Student: The target is an N-acetyltransferase domain-containing protein from Gammaproteobacteria: MTNKVIIRSAETRDIAAVLPLMHKLAEFEGYRHQFKVTASSLRTIIEQNNDTGIVVADSADAIVGYLAYYYLPFTYDLSPWLVIKELFVCANARNRGVGQALFAQARHLCASKGGHKIKWEVLTQNHNAQRFYQRCGAQLEDEWRIMSLRVPPA

The starting design is an 88-residue minibinder: MEKEFKEKLAKLKSAEEIEKLLKEELEKALKEGVSESLEEKVLAVLVRLHDLAVEKQEDPSLAKRFSDLASRVLEVFEEYEKEEEKKQ

In silico complex, binder last:
């Protein structure tokens, strides 16, 4: 069995594989009923590939993981920070370095634009993911809080 | 989506069976008008095909058959949507 995995930007031919993975992440994180991503909206993101992008992990012509990201349009140090919005690896492909490879690509993307910081959120109860990120050199930030406000329909 | 469709789909293990099931649903939608659940059924099929492709990774030619079918399913569904758009 070969473990060769190619990390690359998503292309429109990947939509049929990426959409199911996004649906699985929505189920895992509990927002399946709020999941609104469609083939059309995903095609737009992939084709524009500017401030928002998707990276895939391609193993023998099967997509076994993806990473969705965007760049913050303004930062107080004027550098382009990269935000990881979604990171998912198929259960069958876990512990094979796929998550590390996707994360390494995010570092490359950030550095290629002159950025020096990557940010993301992780569920407080997801200790396995937190340990994985820390082994990759991430630090938990606790000087700031995330605030939200519901905005009623117009 | 109907619970019955998901149960049928979960039992199918070959690309041919899955393709036949979806063709039957598409034919019903074309004959009787657009089904609100057709998009959900297509997504369920894409999920099933992807699961099979990953499961059969050690046999790349078989895994590719599932992935290729998933691409064809999406293409056919997009064509269906364009045809329904013309009728409106």
């Amino acid at each position: 069995m070969t473990n060769k995995v190619i990390i690359r930007s998503a292309e429109t031919r990947d939509i049929a594989a990426v959409l199911p993975l996004m649906h699985k992440l929505a189920e895992f994180e509990g927002y399946r009923h709020q999941f609104k991503v469609t083939a059309s909206s995903l095609r737009t993101i992939i084709e524009q590939n500017n401030d928002t992008g998707i990276v895939v992990a391609d193993s023998a012509d099967a997509i076994v993981g993806y990473l969705a990201y965007y760049y913050l349009p303004f930062t107080y140090d004027l550098s382009p920070w990269l935000v990881i919005k979604e990171l998912f690896v198929c259960a069958n492909a876990r512990n094979r370095g796929v998550g590390q490879a996707l994360f390494a690509q995010a570092r490359h993307l950030c550095a290629s634009k002159g950025g020096h910081k990557i940010k993301w959120e992780v569920l407080t109860q997801n200790h396995n993911a937190q340990r994985f990120y820390q082994r990759c050199g991430a630090q938990l930030e606790d000087e700031w809080r995330i605030m939200s406000l519901r905005v009623p329909p117009a | 989506m109907e619970k019955e469709f998901k149960e049928k789909l979960a039992k199918l293990k070959s690309a041919e069976e899955i393709e036949k099931l979806l063709k039957e649903e598409l034919e019903k939608a074309l004959k009787e008008g657009v089904s609100e659940s057709l998009e959900e059924k297509v997504l369920a099929v894409l999920v099933r095909l992807h699961d099979l492709a990953v499961e059969k990774q050690e046999d790349p030619s078989l895994a590719k058959r599932f992935s290729d079918l998933a691409s064809r399913v999406l293409e056919v569904f997009e064509e269906y949507e364009k045809e329904e758009e013309k009728k409106q």

Where do they meet?

Tutor: All structures and binding effects here are predictions, and none is measured. The binder's third helix lies against the target helix carrying Pro20 and Lys24, the following loop reaches a target strand at Ser59, and the fourth helix meets target Ile15, Ala16, Ala39 and Arg43. Each mutant is built from and compared with the best design so far, the incumbent.

Student: Suppose E55D and E78D are introduced into the binder. What happens?

Tutor: Binding is predicted to weaken, so both are dropped. In the fourth helix, Asp78 keeps the salt bridge that Glu78 makes with target Arg43. In the third, Asp55 loses Glu55's faint touch on target Asn92. Aspartate has the same charge with less reach, which may matter at either position.

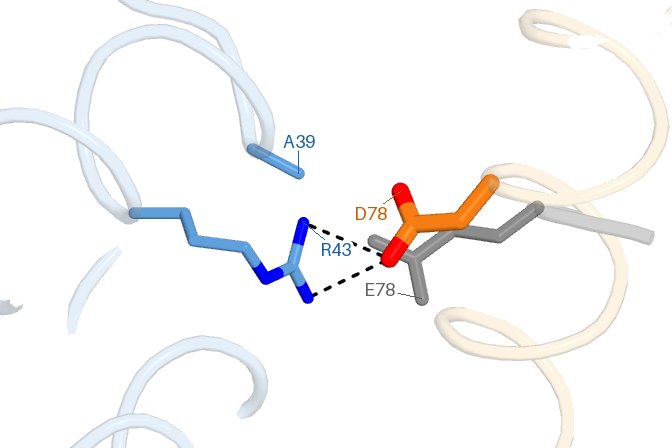
E78D beside target Ala39 and Arg43, with the old side chain gray, the new one orange and target residues blue. The close-ups each come from a single predicted structure, whose polar contacts are dashed; the text follows the consensus of the predictions, so the two can differ.

Student: Do V47L and E78P bring stronger binding than the incumbent's?

Tutor: No, predicted binding weakens greatly, and no reliable pose emerges. In the incumbent, Val47 rests on target Pro20 and Glu78 pairs with target Arg43. Proline removes that charge and tends to break helices, making it a plausible culprit, though the larger leucine could contribute.

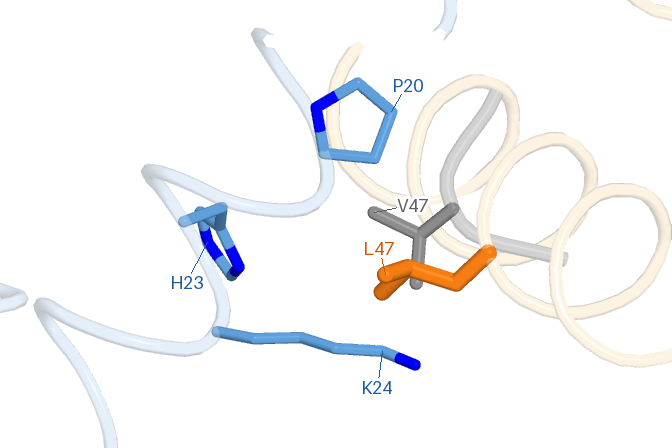
V47L beside target Pro20, His23 and Lys24.

Student: Do D51E and A53P leave binding intact?

Tutor: No, they are expected to impair it. Binder Asp51 forms a salt bridge with target Lys24, whereas Glu51 finds no lasting partner. Position 53 has none before or after, but proline may distort the third helix. The binder shifts: its Glu39 gains contacts around target Ala39, while its His50 loses a hydrogen bond to the backbone of target Ile63.

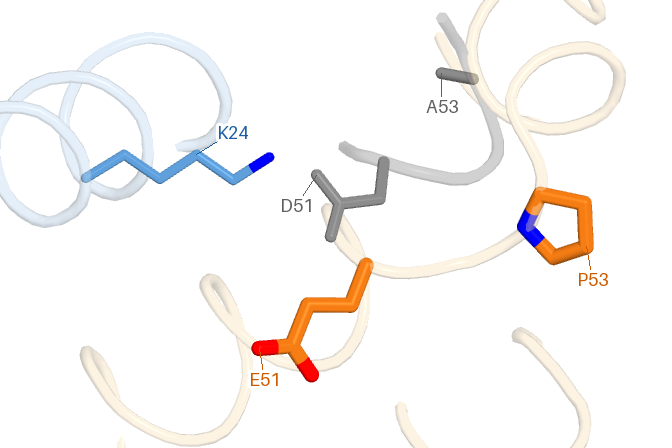
D51E and A53P, shown with target Lys24.

Student: Do V47T, H50Q and P60H tend to improve or spoil binding?

Tutor: They improve it in the predictions, and this mutant becomes the incumbent. Like the histidine, binder Gln50 lies against target Ala17, Pro20 and Leu21 and hydrogen-bonds to the Ile63 backbone. Binder Thr47 only grazes target Pro20 and Lys24, while His60, in the fourth helix, adds a contact with target Ala60 that proline lacks. Binder Val54 also reaches target Val64, and binder Gln57 trades its bond to the target's Ser59 backbone for one to Asn3. No single mutation can take the credit.

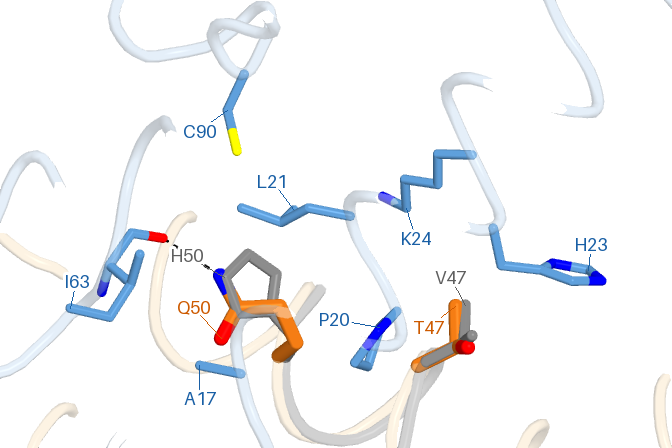
H50Q and V47T among target Ala17, Pro20, Leu21, His23, Lys24, Ile63 and Cys90.

Student: Suppose D51W and Q57M go in. What follows?

Tutor: Computed binding falls sharply, with no trustworthy pose. Tryptophan cannot replace Asp51's salt bridge to target Lys24, and methionine removes the loop amide that hydrogen-bonds to target Ser59 and Arg96. Their separate costs are unknown.

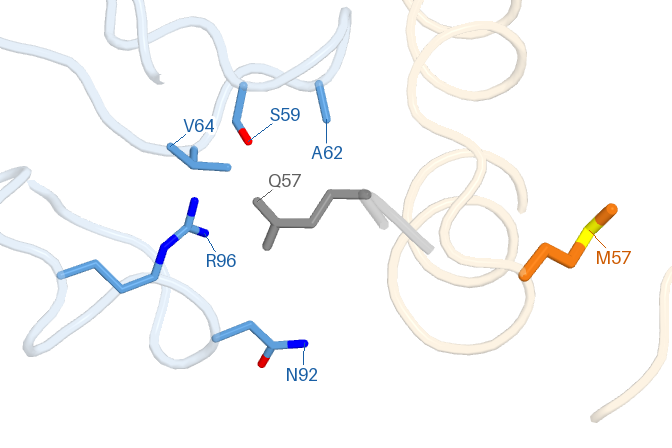
Q57M laid onto the incumbent's pose, near target Ser59, Ala62, Val64, Asn92 and Arg96.

Student: Do T47R, Q50N and L74T strengthen binding?

Tutor: No, it is predicted to be far weaker. Binder Arg47 gains a hydrogen bond to target His23 and a salt bridge to Glu27. But the shorter Asn50 loses the bond to target Ile63, and where binder Leu74 covers target Ile15, Ala16 and Ala39, threonine keeps only Ala16. The new polar contacts apparently cannot make up for the looser fit.

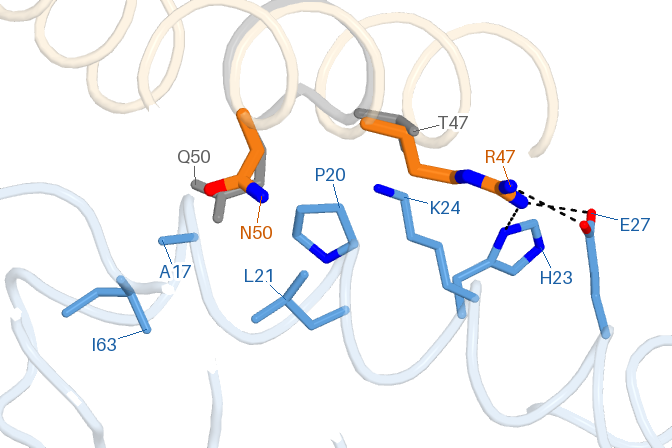
Q50N and T47R among target Ala17, Pro20, Leu21, His23, Lys24, Glu27 and Ile63.

Student: Is binding intact after S14T, K31R and Q57L?

Tutor: No, modelled binding suffers badly and the pose is uncertain. The incumbent's Ser14, in a loop, and Lys31, in the second helix, have no lasting target contacts. Leucine at 57 gives up glutamine's side-chain hydrogen bonds, but this mutant cannot establish that as the cause.

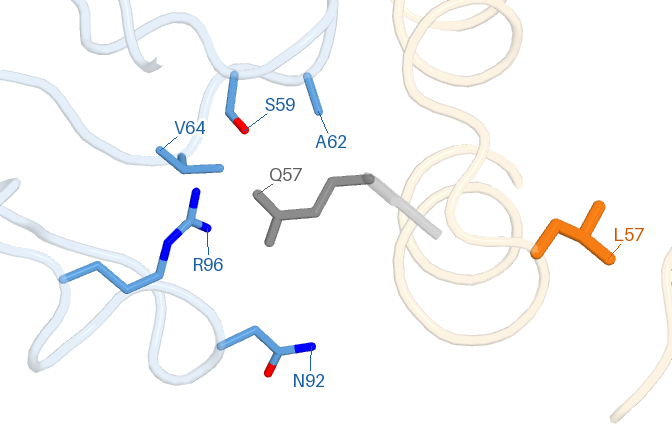
Q57L laid onto the incumbent's pose, near target Ser59, Ala62, Val64, Asn92 and Arg96.

Student: Do Q50E and E55A tend to help or harm?

Tutor: They harm predicted binding. The binder sits differently, with its Glu50 pairing with target Arg107 and touching Cys136, and its Ala55 losing the light contact with target Asn92. Perhaps a negative charge suits the largely nonpolar patch around target Leu21 poorly. A carboxylate also cannot donate a hydrogen bond as an amide can.

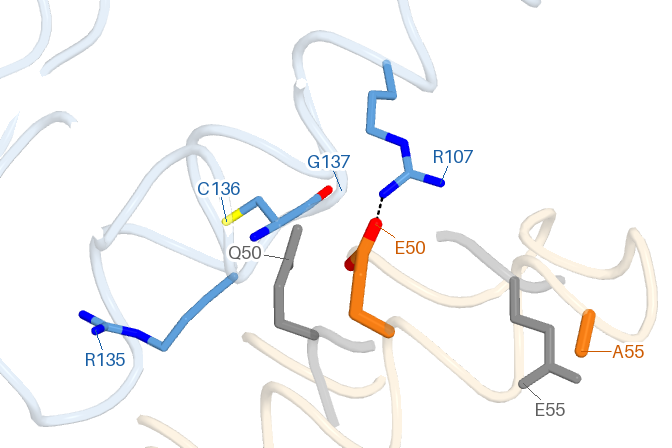
Q50E and E55A, with the old binder laid onto the new pose, near target Arg107, Arg135, Cys136 and Gly137.

Student: What would Q50M, E58Y and S67K do?

Tutor: They are expected to weaken binding greatly, leaving no dependable pose. Each replaces a hydrogen-bonding binder residue: Gln50 bonds to the backbone of target Ile63, loop residue Glu58 to target Asn3, and fourth-helix Ser67 to the backbone of target Asp61. Disturbing these together may be too much.

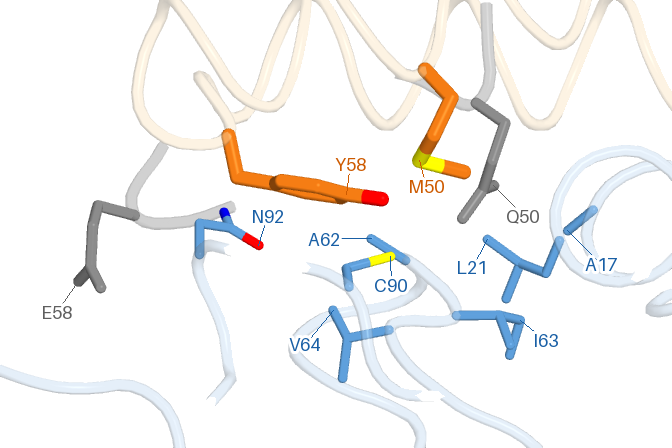
Q50M and E58Y with target Ala17, Leu21, Ala62, Ile63, Val64, Cys90 and Asn92.

Student: Does a mutant with L46R, D51N and A63Q bind more strongly than the incumbent?

Tutor: No, far more weakly by prediction, and its placement is unresolved. Neutral Asn51 cannot form the salt bridge with target Lys24. Binder Leu46 skims target Ala16 and Pro20, and binder Ala63 skims target Ala60 and Asp61, so longer polar replacements might also fit poorly.

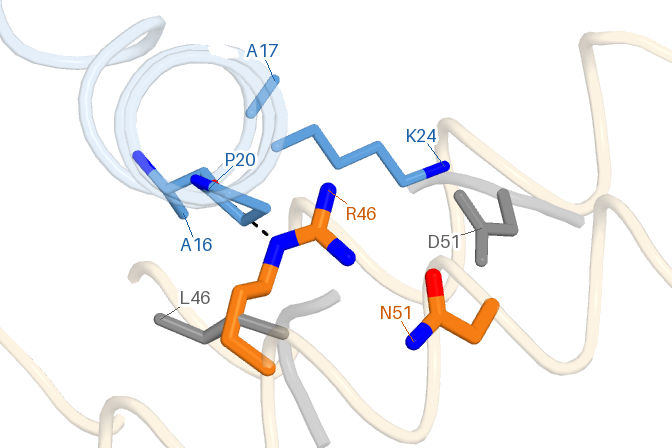
L46R and D51N beside target Ala16, Ala17, Pro20 and Lys24.

Student: Do S35V, R48K and Q57L leave binding intact?

Tutor: Yes, and they are predicted to improve it, so all three are kept. Binder Leu57 exchanges glutamine's hydrogen bonds for packing against target Ser59 and Val64, the latter a natural nonpolar partner, while binder Val54 loses its contact there. Third-helix positions 35 and 48 make no lasting target contact before or after. Q57L fares very differently alongside S14T and K31R, so its companions seem to matter in ways the contacts do not explain.

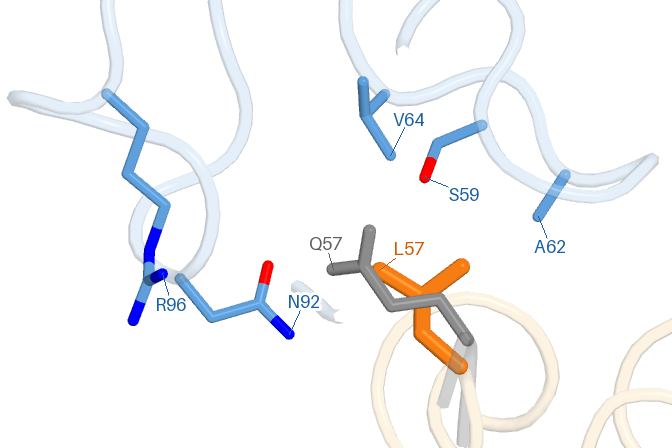
Q57L near target Ser59, Ala62, Val64, Asn92 and Arg96.

Student: Do A53G and L74F improve or spoil binding?

Tutor: They spoil computed binding severely, and no convincing pose remains. Phenylalanine may be too bulky where binder Leu74 fits against target Ile15, Ala16 and Ala39. Binder Ala53 only brushes target Ala62, but glycine could loosen the third helix.

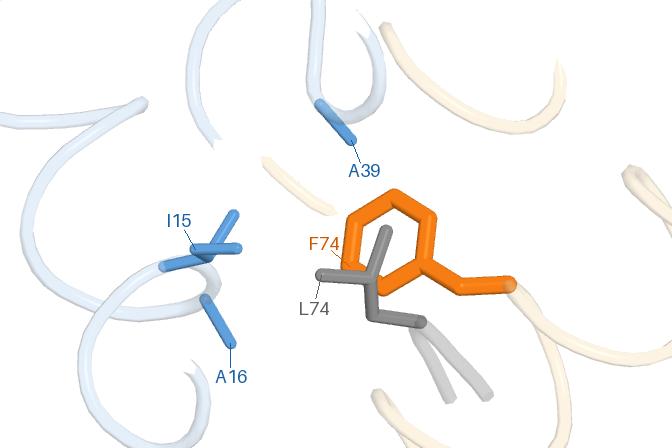
L74F laid onto the incumbent's pose, beside target Ile15, Ala16 and Ala39.

Student: Suppose the binder takes A53W and L57H. What happens?

Tutor: Predicted binding drops steeply. Binder Trp53 does rest on target Ala62, but His57 leaves the leucine's partners, target Ser59 and Val64, to hydrogen-bond with Asn92. Binder Gln50 loses its packing against target Pro20, and binder Ser67 its bond to target Asp61. The new rings may be unsettling the surrounding fit.

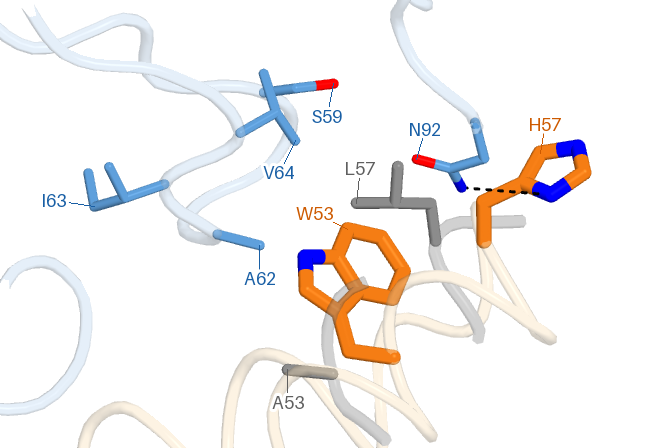
L57H and A53W among target Ser59, Ala62, Ile63, Val64 and Asn92.

Student: Do L43V, L57F and E78R bring stronger binding?

Tutor: No, modelled binding is much weaker, without a reliable pose. Arg78 puts a positive charge where the incumbent pairs with target Arg43, so repulsion is plausible. Valine also shortens the third-helix side chain lying on target Leu19 and His23, and phenylalanine enlarges the one against target Val64.

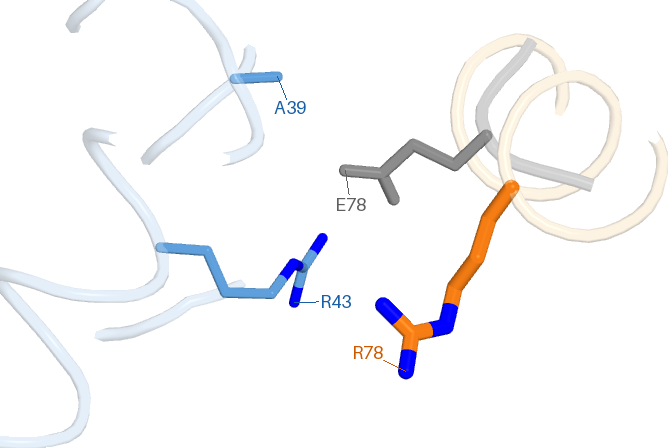
E78R laid onto the incumbent's pose, beside target Ala39 and Arg43.

Student: Do E39I, T47S and L57F leave binding intact?

Tutor: No, they are predicted to impair it heavily, and the pose is unclear. Binder Glu39 only grazes target Thr38, as binder Thr47 does target Pro20 and Lys24. Both mutants carrying Phe57 fare badly, which suggests the ring fits poorly, though neither isolates it.

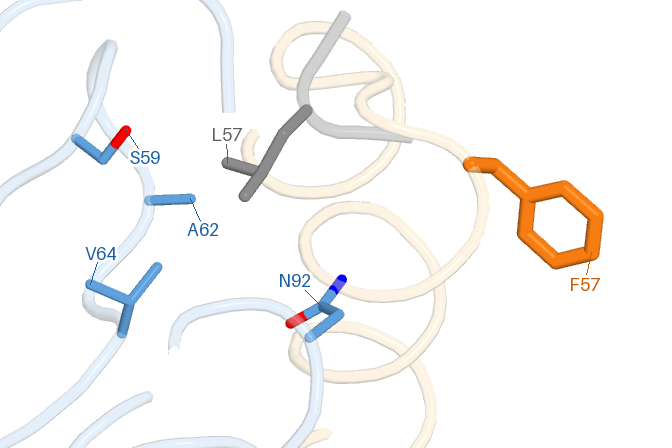
L57F laid onto the incumbent's pose, near target Ser59, Ala62, Val64 and Asn92.

Student: Do Q50W and A53W tend to improve or spoil binding?

Tutor: They greatly spoil expected binding, and the binder has no clear placement. Tryptophan probably overfills the space that binder Gln50 occupies between target Ala17, Pro20, Leu21 and Ile63. Another, one helical turn away near target Ala62, may add crowding.

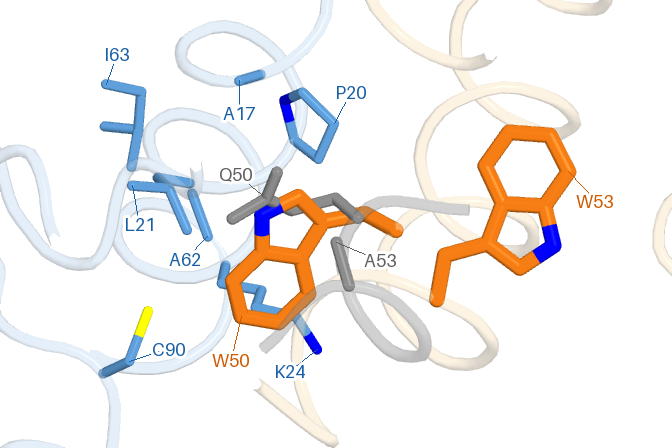
Q50W and A53W among target Ala17, Pro20, Leu21, Lys24, Ala62, Ile63 and Cys90.

Student: Suppose L30K and S71V are introduced. What happens?

Tutor: Binding is predicted to improve, and both are kept. In the fourth helix, Val71 touches target Arg13 and Ala16 only lightly, as the serine does. Position 30, in the second helix, has no lasting target contact either way. The contacts leave this gain unexplained.

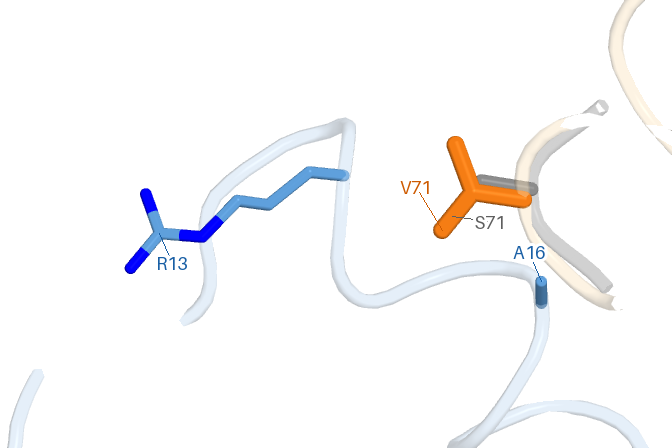
S71V beside target Arg13 and Ala16.

Student: Which design is best overall?

Tutor: That mutant, which is predicted to bind far better than the start. It carries L30K, S35V, V47T, R48K, H50Q, Q57L, P60H and S71V: MEKEFKEKLAKLKSAEEIEKLLKEELEKAKKEGVVESLEEKVLAVLTKLQDLAVEKLEDHSLAKRFSDLAVRVLEVFEEYEKEEEKKQ

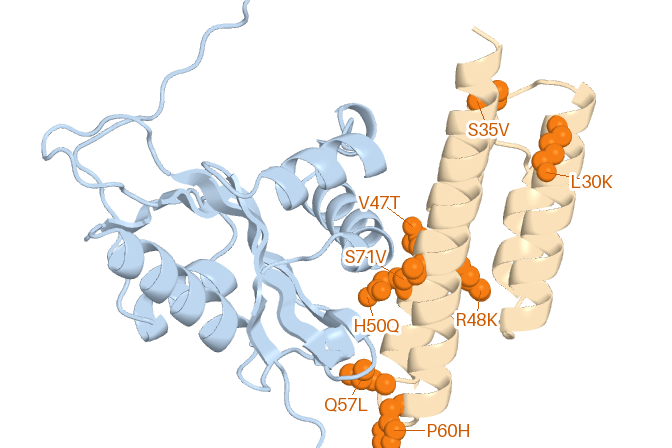
The final complex, with the target pale blue, the binder pale orange and side chains that differ from the start as orange spheres.

Student: What does this target want from a binder?

Tutor: The predictions favor medium-sized nonpolar side chains for packing: Leu43 on target Leu19 and His23, Leu46 on target Ala16, Val54 on target Cys90 and Asn92, Leu57 on target Ser59 and Val64, and Leu74 on target Ile15, Ala16 and Ala39. At binder position 50 they favor a neutral polar residue such as glutamine, able to pack against the target helix while bonding to the Ile63 backbone. Binder Asp51 and Glu78 supply negative charges for target Lys24 and Arg43. Binder His60 and Lys64 rest on target Asp61, whose backbone hydrogen-bonds with binder Ser67.

Because the mutations come in groups, the warnings are inferences. The predictions favor keeping both salt bridges and avoiding proline or glycine within the contacting helices, a shortened, charged or bulky residue at 50, and aromatic rings at 53, 57 or 74.